User: The target is a tetratricopeptide repeat protein from Helicobacter pylori.

Target sequence: GVLYQKGEGVEKDLTKAAYFYSKACDLKYGGGCGNLGVLYQKGEGVEKDLTKAAYFYSKACELKESFGCGALAVLYINGQGVEKDLTKADQYISKACKLGDQEACEVLKEK

Starting minibinder: MSPEKAAEFSILLSLYNEVLEVGDEVMEPLAKNGEVSPATRRLIKKAYRKMADNLRRDMEEILEEAQ

Structure prediction before any mutation:
């Protein structure tokens, strides 16, 4: 009873997860940057902040995590946390392609 | 499974669910945006699935260690 409640609270503490992913991102683990971006996009464990979400997705993309490039592109497409900019979205899709994401390359060919 | 690994697993599972939810949420406005091709929508959905897959692999490693 009590142990499960305390353990469940610790196990669901996404604020601690945000702290650990912030450290992972500082250590250049791009996956940590991307996970932190999701937490800011949802407002889970941290206060929702789409501008910070875009920043951390950008860091993931710089660290060669192509999913960060795609996530950032969506924020530019929807104007979330950044001003809507389809040209910048295309630039990040192009970077995902260069990182080996074949589907991103196919998107660029359709243009 | 040690209490530390159980706590890590629970955090990873929560984040995995949040990634799937964000993926679903971003797709709704994309489906209504005529400037976005079906290929672009698939790419974006795949990006969030890649994040979720990485978390799932981390969870699988914890389970393998616990035997």
């Amino acid at each position: 009873g009590v142990l499960y409640q305390k353990g469940e609270g610790v196990e669901k503490d996404l604020t601690k997860a945000a702290y650990f992913y912030s450290k992972a991102c500082d250590l250049k683990y791009g996956g940590g940057c991307g996970n932190l971006g999701v937490l800011y996009q949802k407002g889970e464990g941290v206060e929702k902040d789409l501008t910070k979400a875009a920043y951390f997705y950008s860091k993931a993309c710089e660290l060669k995590e192509s999913f960060g490039c795609g996530a950032l592109a969506v924020l530019y497409i929807n104007g979330q946390g950044v001003e809507k900019d389809l040209t910048k979205a295309d630039q990040y899709i192009s970077k995902a392609c260069k990182l080996g994401d074949q589907e991103a390359c196919e998107v660029l060919k359709e243009k | 499974m040690s209490p530390e690994k159980a706590a890590e697993f629970s955090i990873l599972l929560s984040l995995y669910n949040e990634v799937l939810e964000v993926g679903d949420e971003v797709m709704e406005p994309l489906a209504k945006n005529g400037e976005v091709s079906p290929a672009t929508r698939r790419l974006i959905k795949k990006a969030y699935r890649k994040m979720a897959d990485n978390l799932r692999r981390d969870m699988e490693e914890i389970l393998e260690e616990a035997q």

Reply: Each effect described rests on how a prediction model rates the interface, so structures and outcomes alike are computed, not measured.

User: What does Val36Leu do in the binder's loop?

Reply: It ranks about the same as the starting design, which remains the reference. Val36 only grazes target Ile77 and leucine finds no lasting partner, so there seems little contact to lose.

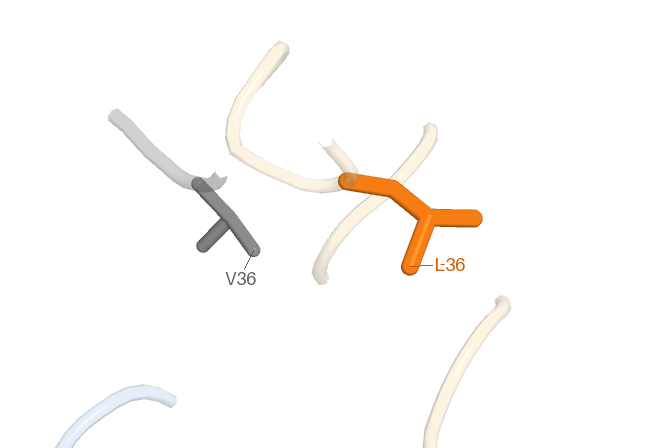
Val36Leu, with the old binder laid onto the new pose: old side chains are gray, new ones orange and target residues blue, though none is near enough to draw here. Each close-up shows one of several predicted models, with close polar atoms joined by dashes; the text follows the consensus of the predictions, so the two can differ.

User: And Glu18Tyr in helix 1 with Arg42Lys in helix 2?

Reply: The mutant ranks worse and is dropped. Glu18 lies against target Lys42 and Glu44, while binder Arg42 brushes target Glu103. The mutant cannot be placed reliably, so its contacts offer no explanation.

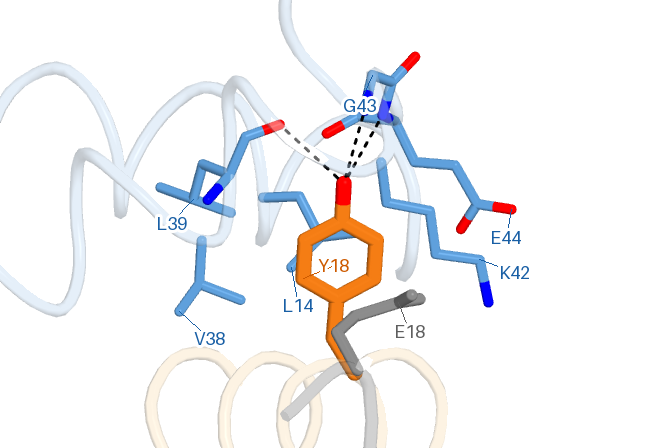
Glu18Tyr with target Leu14, Val38, Leu39, Lys42 and Glu44.

User: What about Met51Gln in helix 2?

Reply: It ranks far better and becomes the reference. Methionine rests against target Val38 and Phe67; glutamine keeps the Phe67 contact and hydrogen bonds to target Asn35. An amide probably suits this partly polar spot. Elsewhere, binder Ser10 gains a hydrogen bond to target Asp13, while binder Tyr48 loses one to target Gln41.

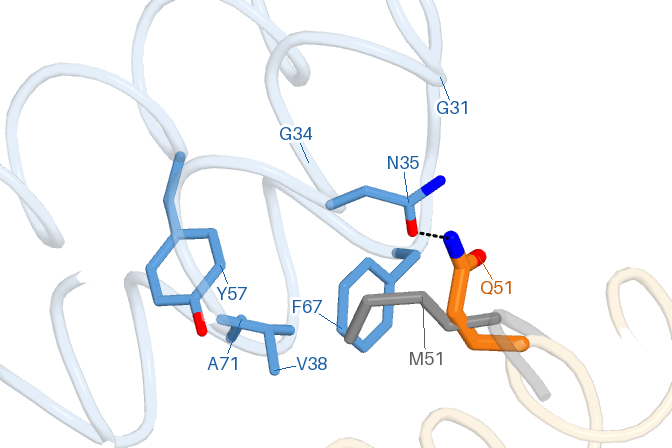
Met51Gln among target residues including Asn35, Val38, Tyr57 and Phe67.

User: How does Glu21Trp in helix 1 fare?

Reply: Far worse, so Glu21 stays. Its salt bridge to target Lys42 gives way to simple packing by tryptophan. Binder Glu25 also loses its bridge to that lysine, although binder Glu18 gains one. The bulky ring may disrupt this cluster of charges.

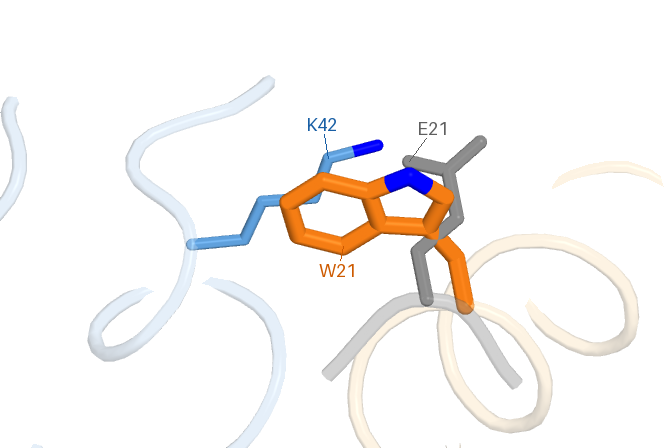
Glu21Trp beside target Lys42.

User: What happens with Leu12Asn and Val19Ala in helix 1?

Reply: The pair ranks far worse and is discarded. Leu12 skims target Tyr21, and Val19 sits against target Val38. The mutant has no dependable pose. Losing hydrophobic surface is a plausible cause, but neither mutation is isolated.

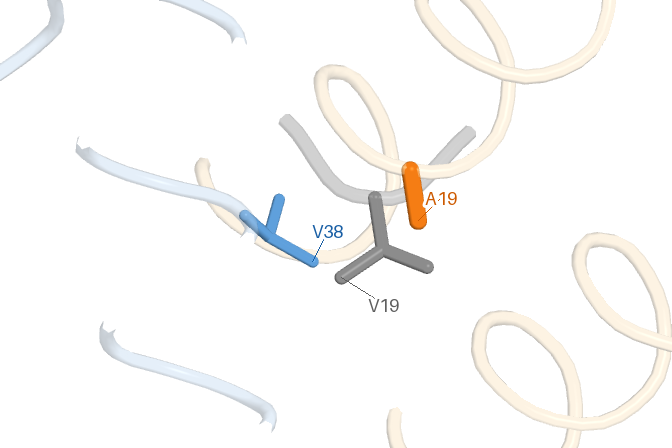
Val19Ala beside target Val38.

User: And Val36Ile in the loop with Ala47Asp in helix 2?

Reply: This ranks far worse, leaving the reference unchanged. Val36 and Ala47 have only glancing contacts, with target Ile77 and Phe67 respectively, and the mutant's placement is uncertain. Aspartate might be unwelcome near the target's aromatic Phe67 and acidic Asp101, though the loop mutation could contribute.

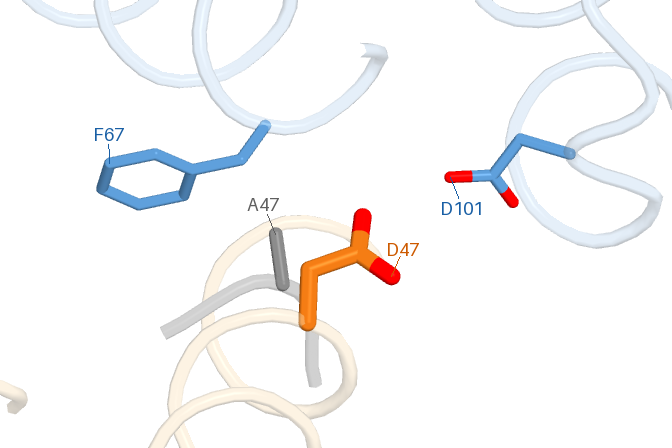
Ala47Asp laid onto the earlier design's pose, with target Phe67 and Asp101.

User: What do Leu15Phe and Val22His do in helix 1?

Reply: Together they rank far worse, and neither is kept. Leu15 nestles against target Tyr21, Asn35 and Leu39, and Val22 against target Val38, Gln41 and Lys42. No trustworthy arrangement emerges for the mutant; one or both rings may be too bulky for these sites.

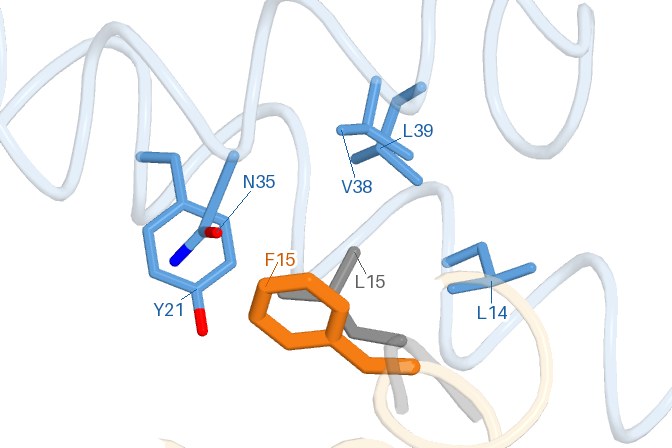
Leu15Phe laid onto the earlier design's pose, with target Leu14, Tyr21, Asn35, Val38 and Leu39.

User: How about Pro29Val with Leu30Arg, late in helix 1?

Reply: The mutant ranks worse, so the reference holds. Valine gives up proline's contact with target Asn78. Arginine retains leucine's contact with target Ile77 and hydrogen bonds to Asn78, but brings positive charge near target Lys84. Repulsion or lost packing may outweigh the new bond.

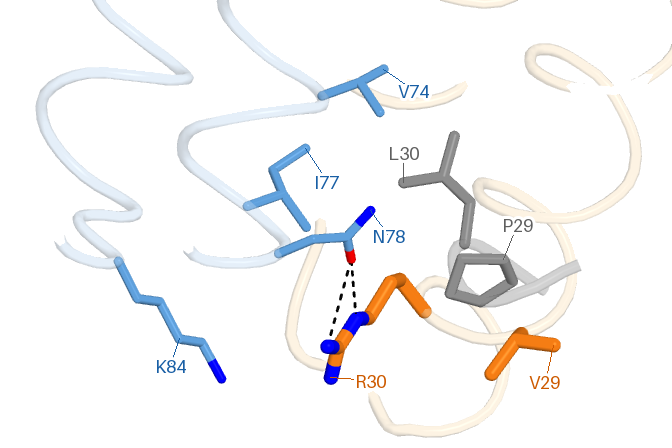
Leu30Arg and Pro29Val with target Val74, Ile77, Asn78 and Lys84.

User: What does Leu43Met do in helix 2?

Reply: It ranks better and is carried forward. Both side chains touch target Ile93, Glu103, Ala104 and Val107, so the contacts alone do not explain the gain. Flexible, unbranched methionine may fit this largely hydrophobic patch more comfortably.

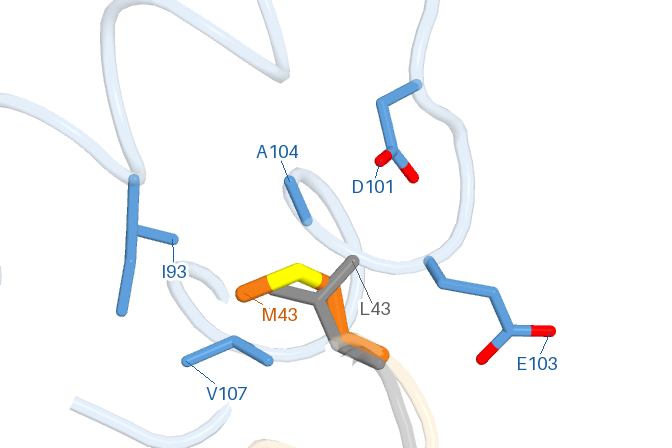
Leu43Met with target Ile93, Asp101, Glu103, Ala104 and Val107.

User: And Met43Gln at the same position?

Reply: That ranks far worse, and methionine stays. Glutamine hydrogen bonds to target Asp101 and keeps the other neighbours except Ile93. A polar tip apparently makes a poor substitute for hydrophobic packing here, the opposite of what the same exchange does at binder position 51.

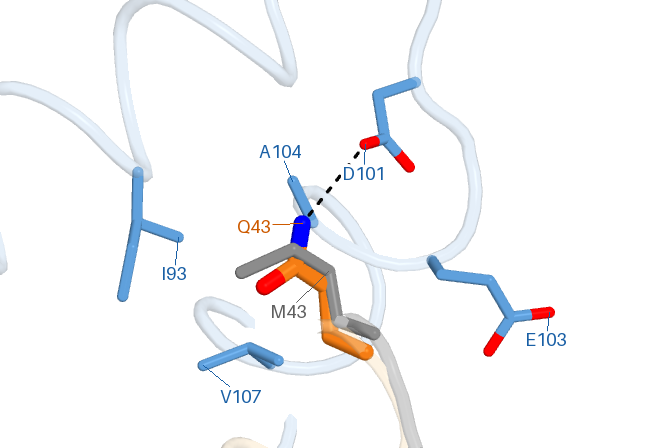
Met43Gln with target Ile93, Asp101, Glu103, Ala104 and Val107.

User: What about Met43Arg together with Ser10Gly in helix 1?

Reply: The combination ranks far worse and is set aside. Glycine removes Ser10's hydrogen bond to target Asp13. Arginine still touches target Ile93 and Ala104, but trades Glu103 and Val107 for Cys97 and Leu108 and hydrogen bonds to the target's Ala96 backbone. Charge in a hydrophobic patch, the lost serine bond or glycine's weak helix preference could each matter.

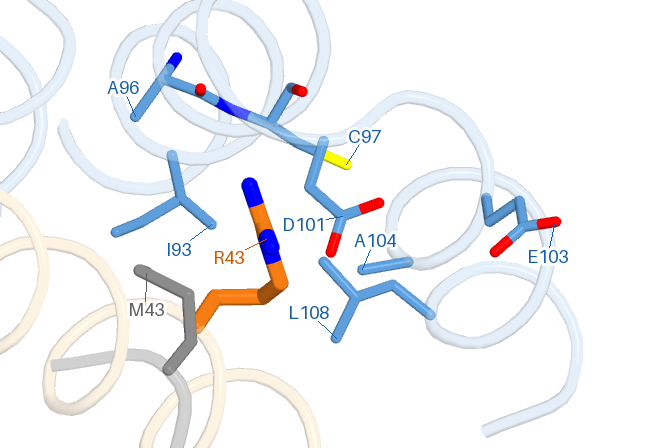
Met43Arg among target residues including Ile93, Ala96, Cys97, Ala104 and Leu108.

User: How do Ala7Glu and Glu18Val in helix 1 fare?

Reply: They rank better, giving a new reference. Ala7 has no stable partner, whereas Glu7 forms a salt bridge with target Lys16. Val18 keeps contact with target Leu14 and Glu44, adds target Lys42, and removes a negative charge beside Glu44. Both changes make electrostatic sense, but the credit cannot be divided.

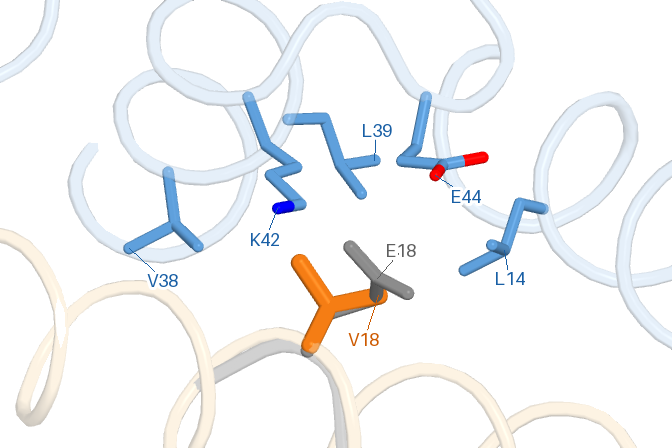
Glu18Val with target Leu14, Val38, Leu39, Lys42 and Glu44.

User: And Leu15Met with Pro29Gln, in the same helix?

Reply: This mutant ranks better and takes over as the reference. Met15 keeps leucine's contacts with target Tyr21, Asn35 and Leu39 and adds Val38. Pro29 by now only brushes target Asn78, whereas Gln29 hydrogen bonds to it. Either gain may be responsible, even as binder Val19 loses target Val38 and binder Glu21 loses its bridge to target Lys42.

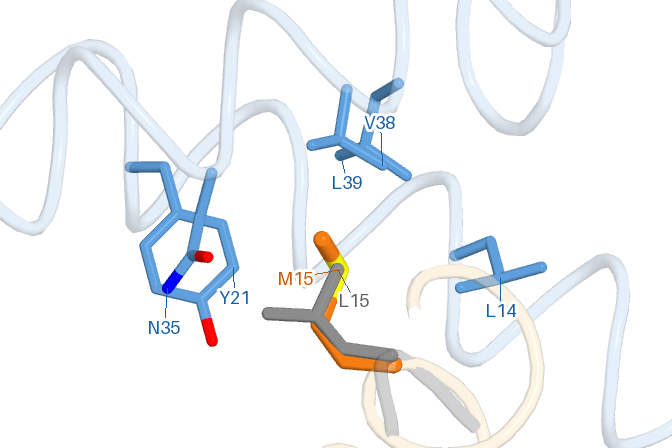
Leu15Met with target Leu14, Tyr21, Asn35, Val38 and Leu39.

User: What about Val22Ile in helix 1 with Lys46Val in helix 2?

Reply: The ranking is essentially unchanged, and neither is adopted. Ile22 keeps target Gln41 but loses Val38 and Lys42, while Val46 touches target Glu103 just as lysine does. Binder Arg42 gains a salt bridge to Glu103, perhaps offsetting the lost packing.

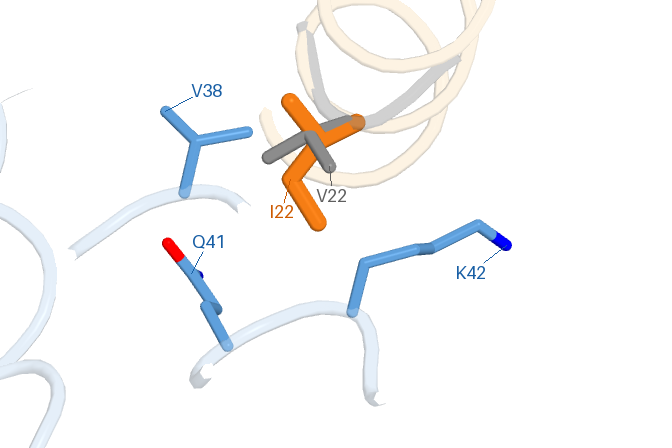
Val22Ile with target Val38, Gln41 and Lys42.

User: What does Glu21Arg do in helix 1?

Reply: It ranks about level with the reference, so Glu21 remains. Arginine replaces a like-charge encounter with target Glu44 by a salt bridge. That looks favorable, and the contacts do not explain why it brings no gain.

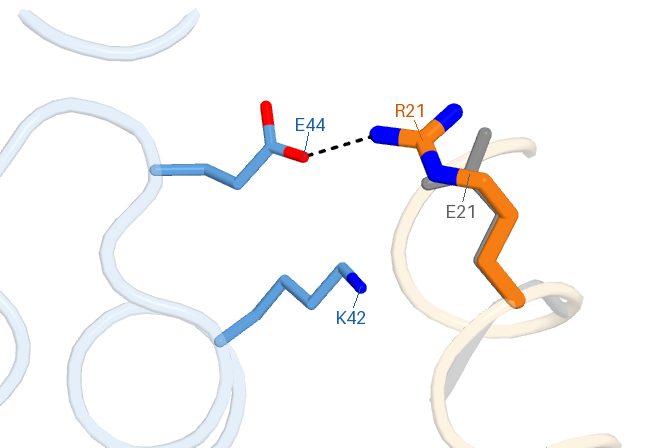
Glu21Arg with target Lys42 and Glu44.

User: And Glu7Gln with Ile11Val, early in helix 1?

Reply: The mutant ranks much the same, and the reference stands. Gln7 loses the salt bridge and only grazes target Lys16, while Val11 preserves isoleucine's contacts with target Asp13, Lys16 and Ala17. The bridge seems dispensable, at least alongside Val11.

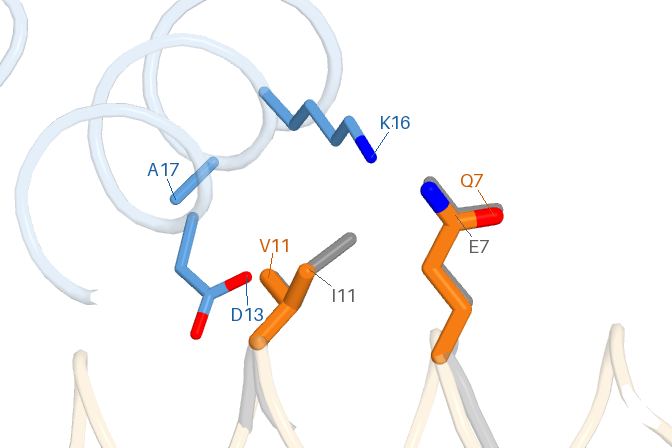
Ile11Val and Glu7Gln with target Asp13, Lys16 and Ala17.

User: Which design is best overall?

Reply: The one carrying Ala7Glu, Leu15Met, Glu18Val, Pro29Gln, Leu43Met and Met51Gln. It ranks far better than the start, and its interface is predicted with confidence.

Final sequence: MSPEKAEEFSILLSMYNVVLEVGDEVMEQLAKNGEVSPATRRMIKKAYRKQADNLRRDMEEILEEAQ

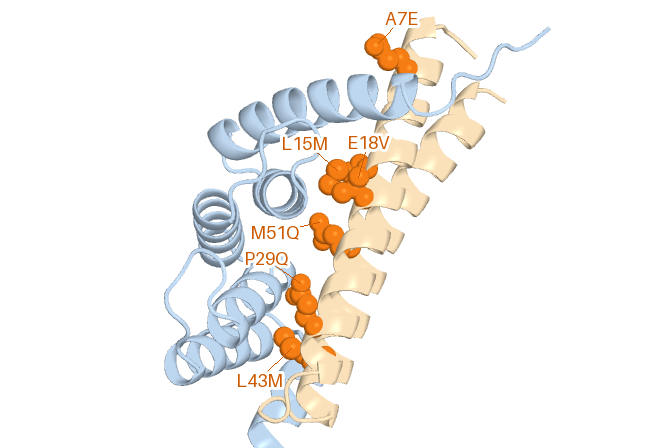
The whole final complex, with the target pale blue, the binder pale orange and side chains that differ from the start as orange spheres.

User: What does this target want from a binder?

Reply: The clearest preferences lie in helix 2, where single mutations isolate them. The predictions favor glutamine at binder position 51, bonding to target Asn35 beside Phe67, and a hydrophobic side chain at 43, with methionine the best tried, against target Ile93, Ala104 and Val107.

In helix 1, the evidence comes mostly from paired mutations. It favors flexible, nonpolar Met15 against target Tyr21, Val38 and Leu39, aliphatic side chains at binder positions 18, 19 and 22, and an amide at 29 to reach target Asn78. Around these, binder Ser10 and Ser14 hydrogen bond to target Asp13, and binder Glu7, Glu25 and Glu35 pair with target Lys16, Lys42 and Lys84, although an extra salt bridge does not always improve the ranking.

The predictions disfavor tryptophan at binder position 21 and glutamine at 43. Less certainly, since each comes with another mutation, they disfavor rings at 15, 18 and 22, aspartate at 47, and arginine at 30 or 43.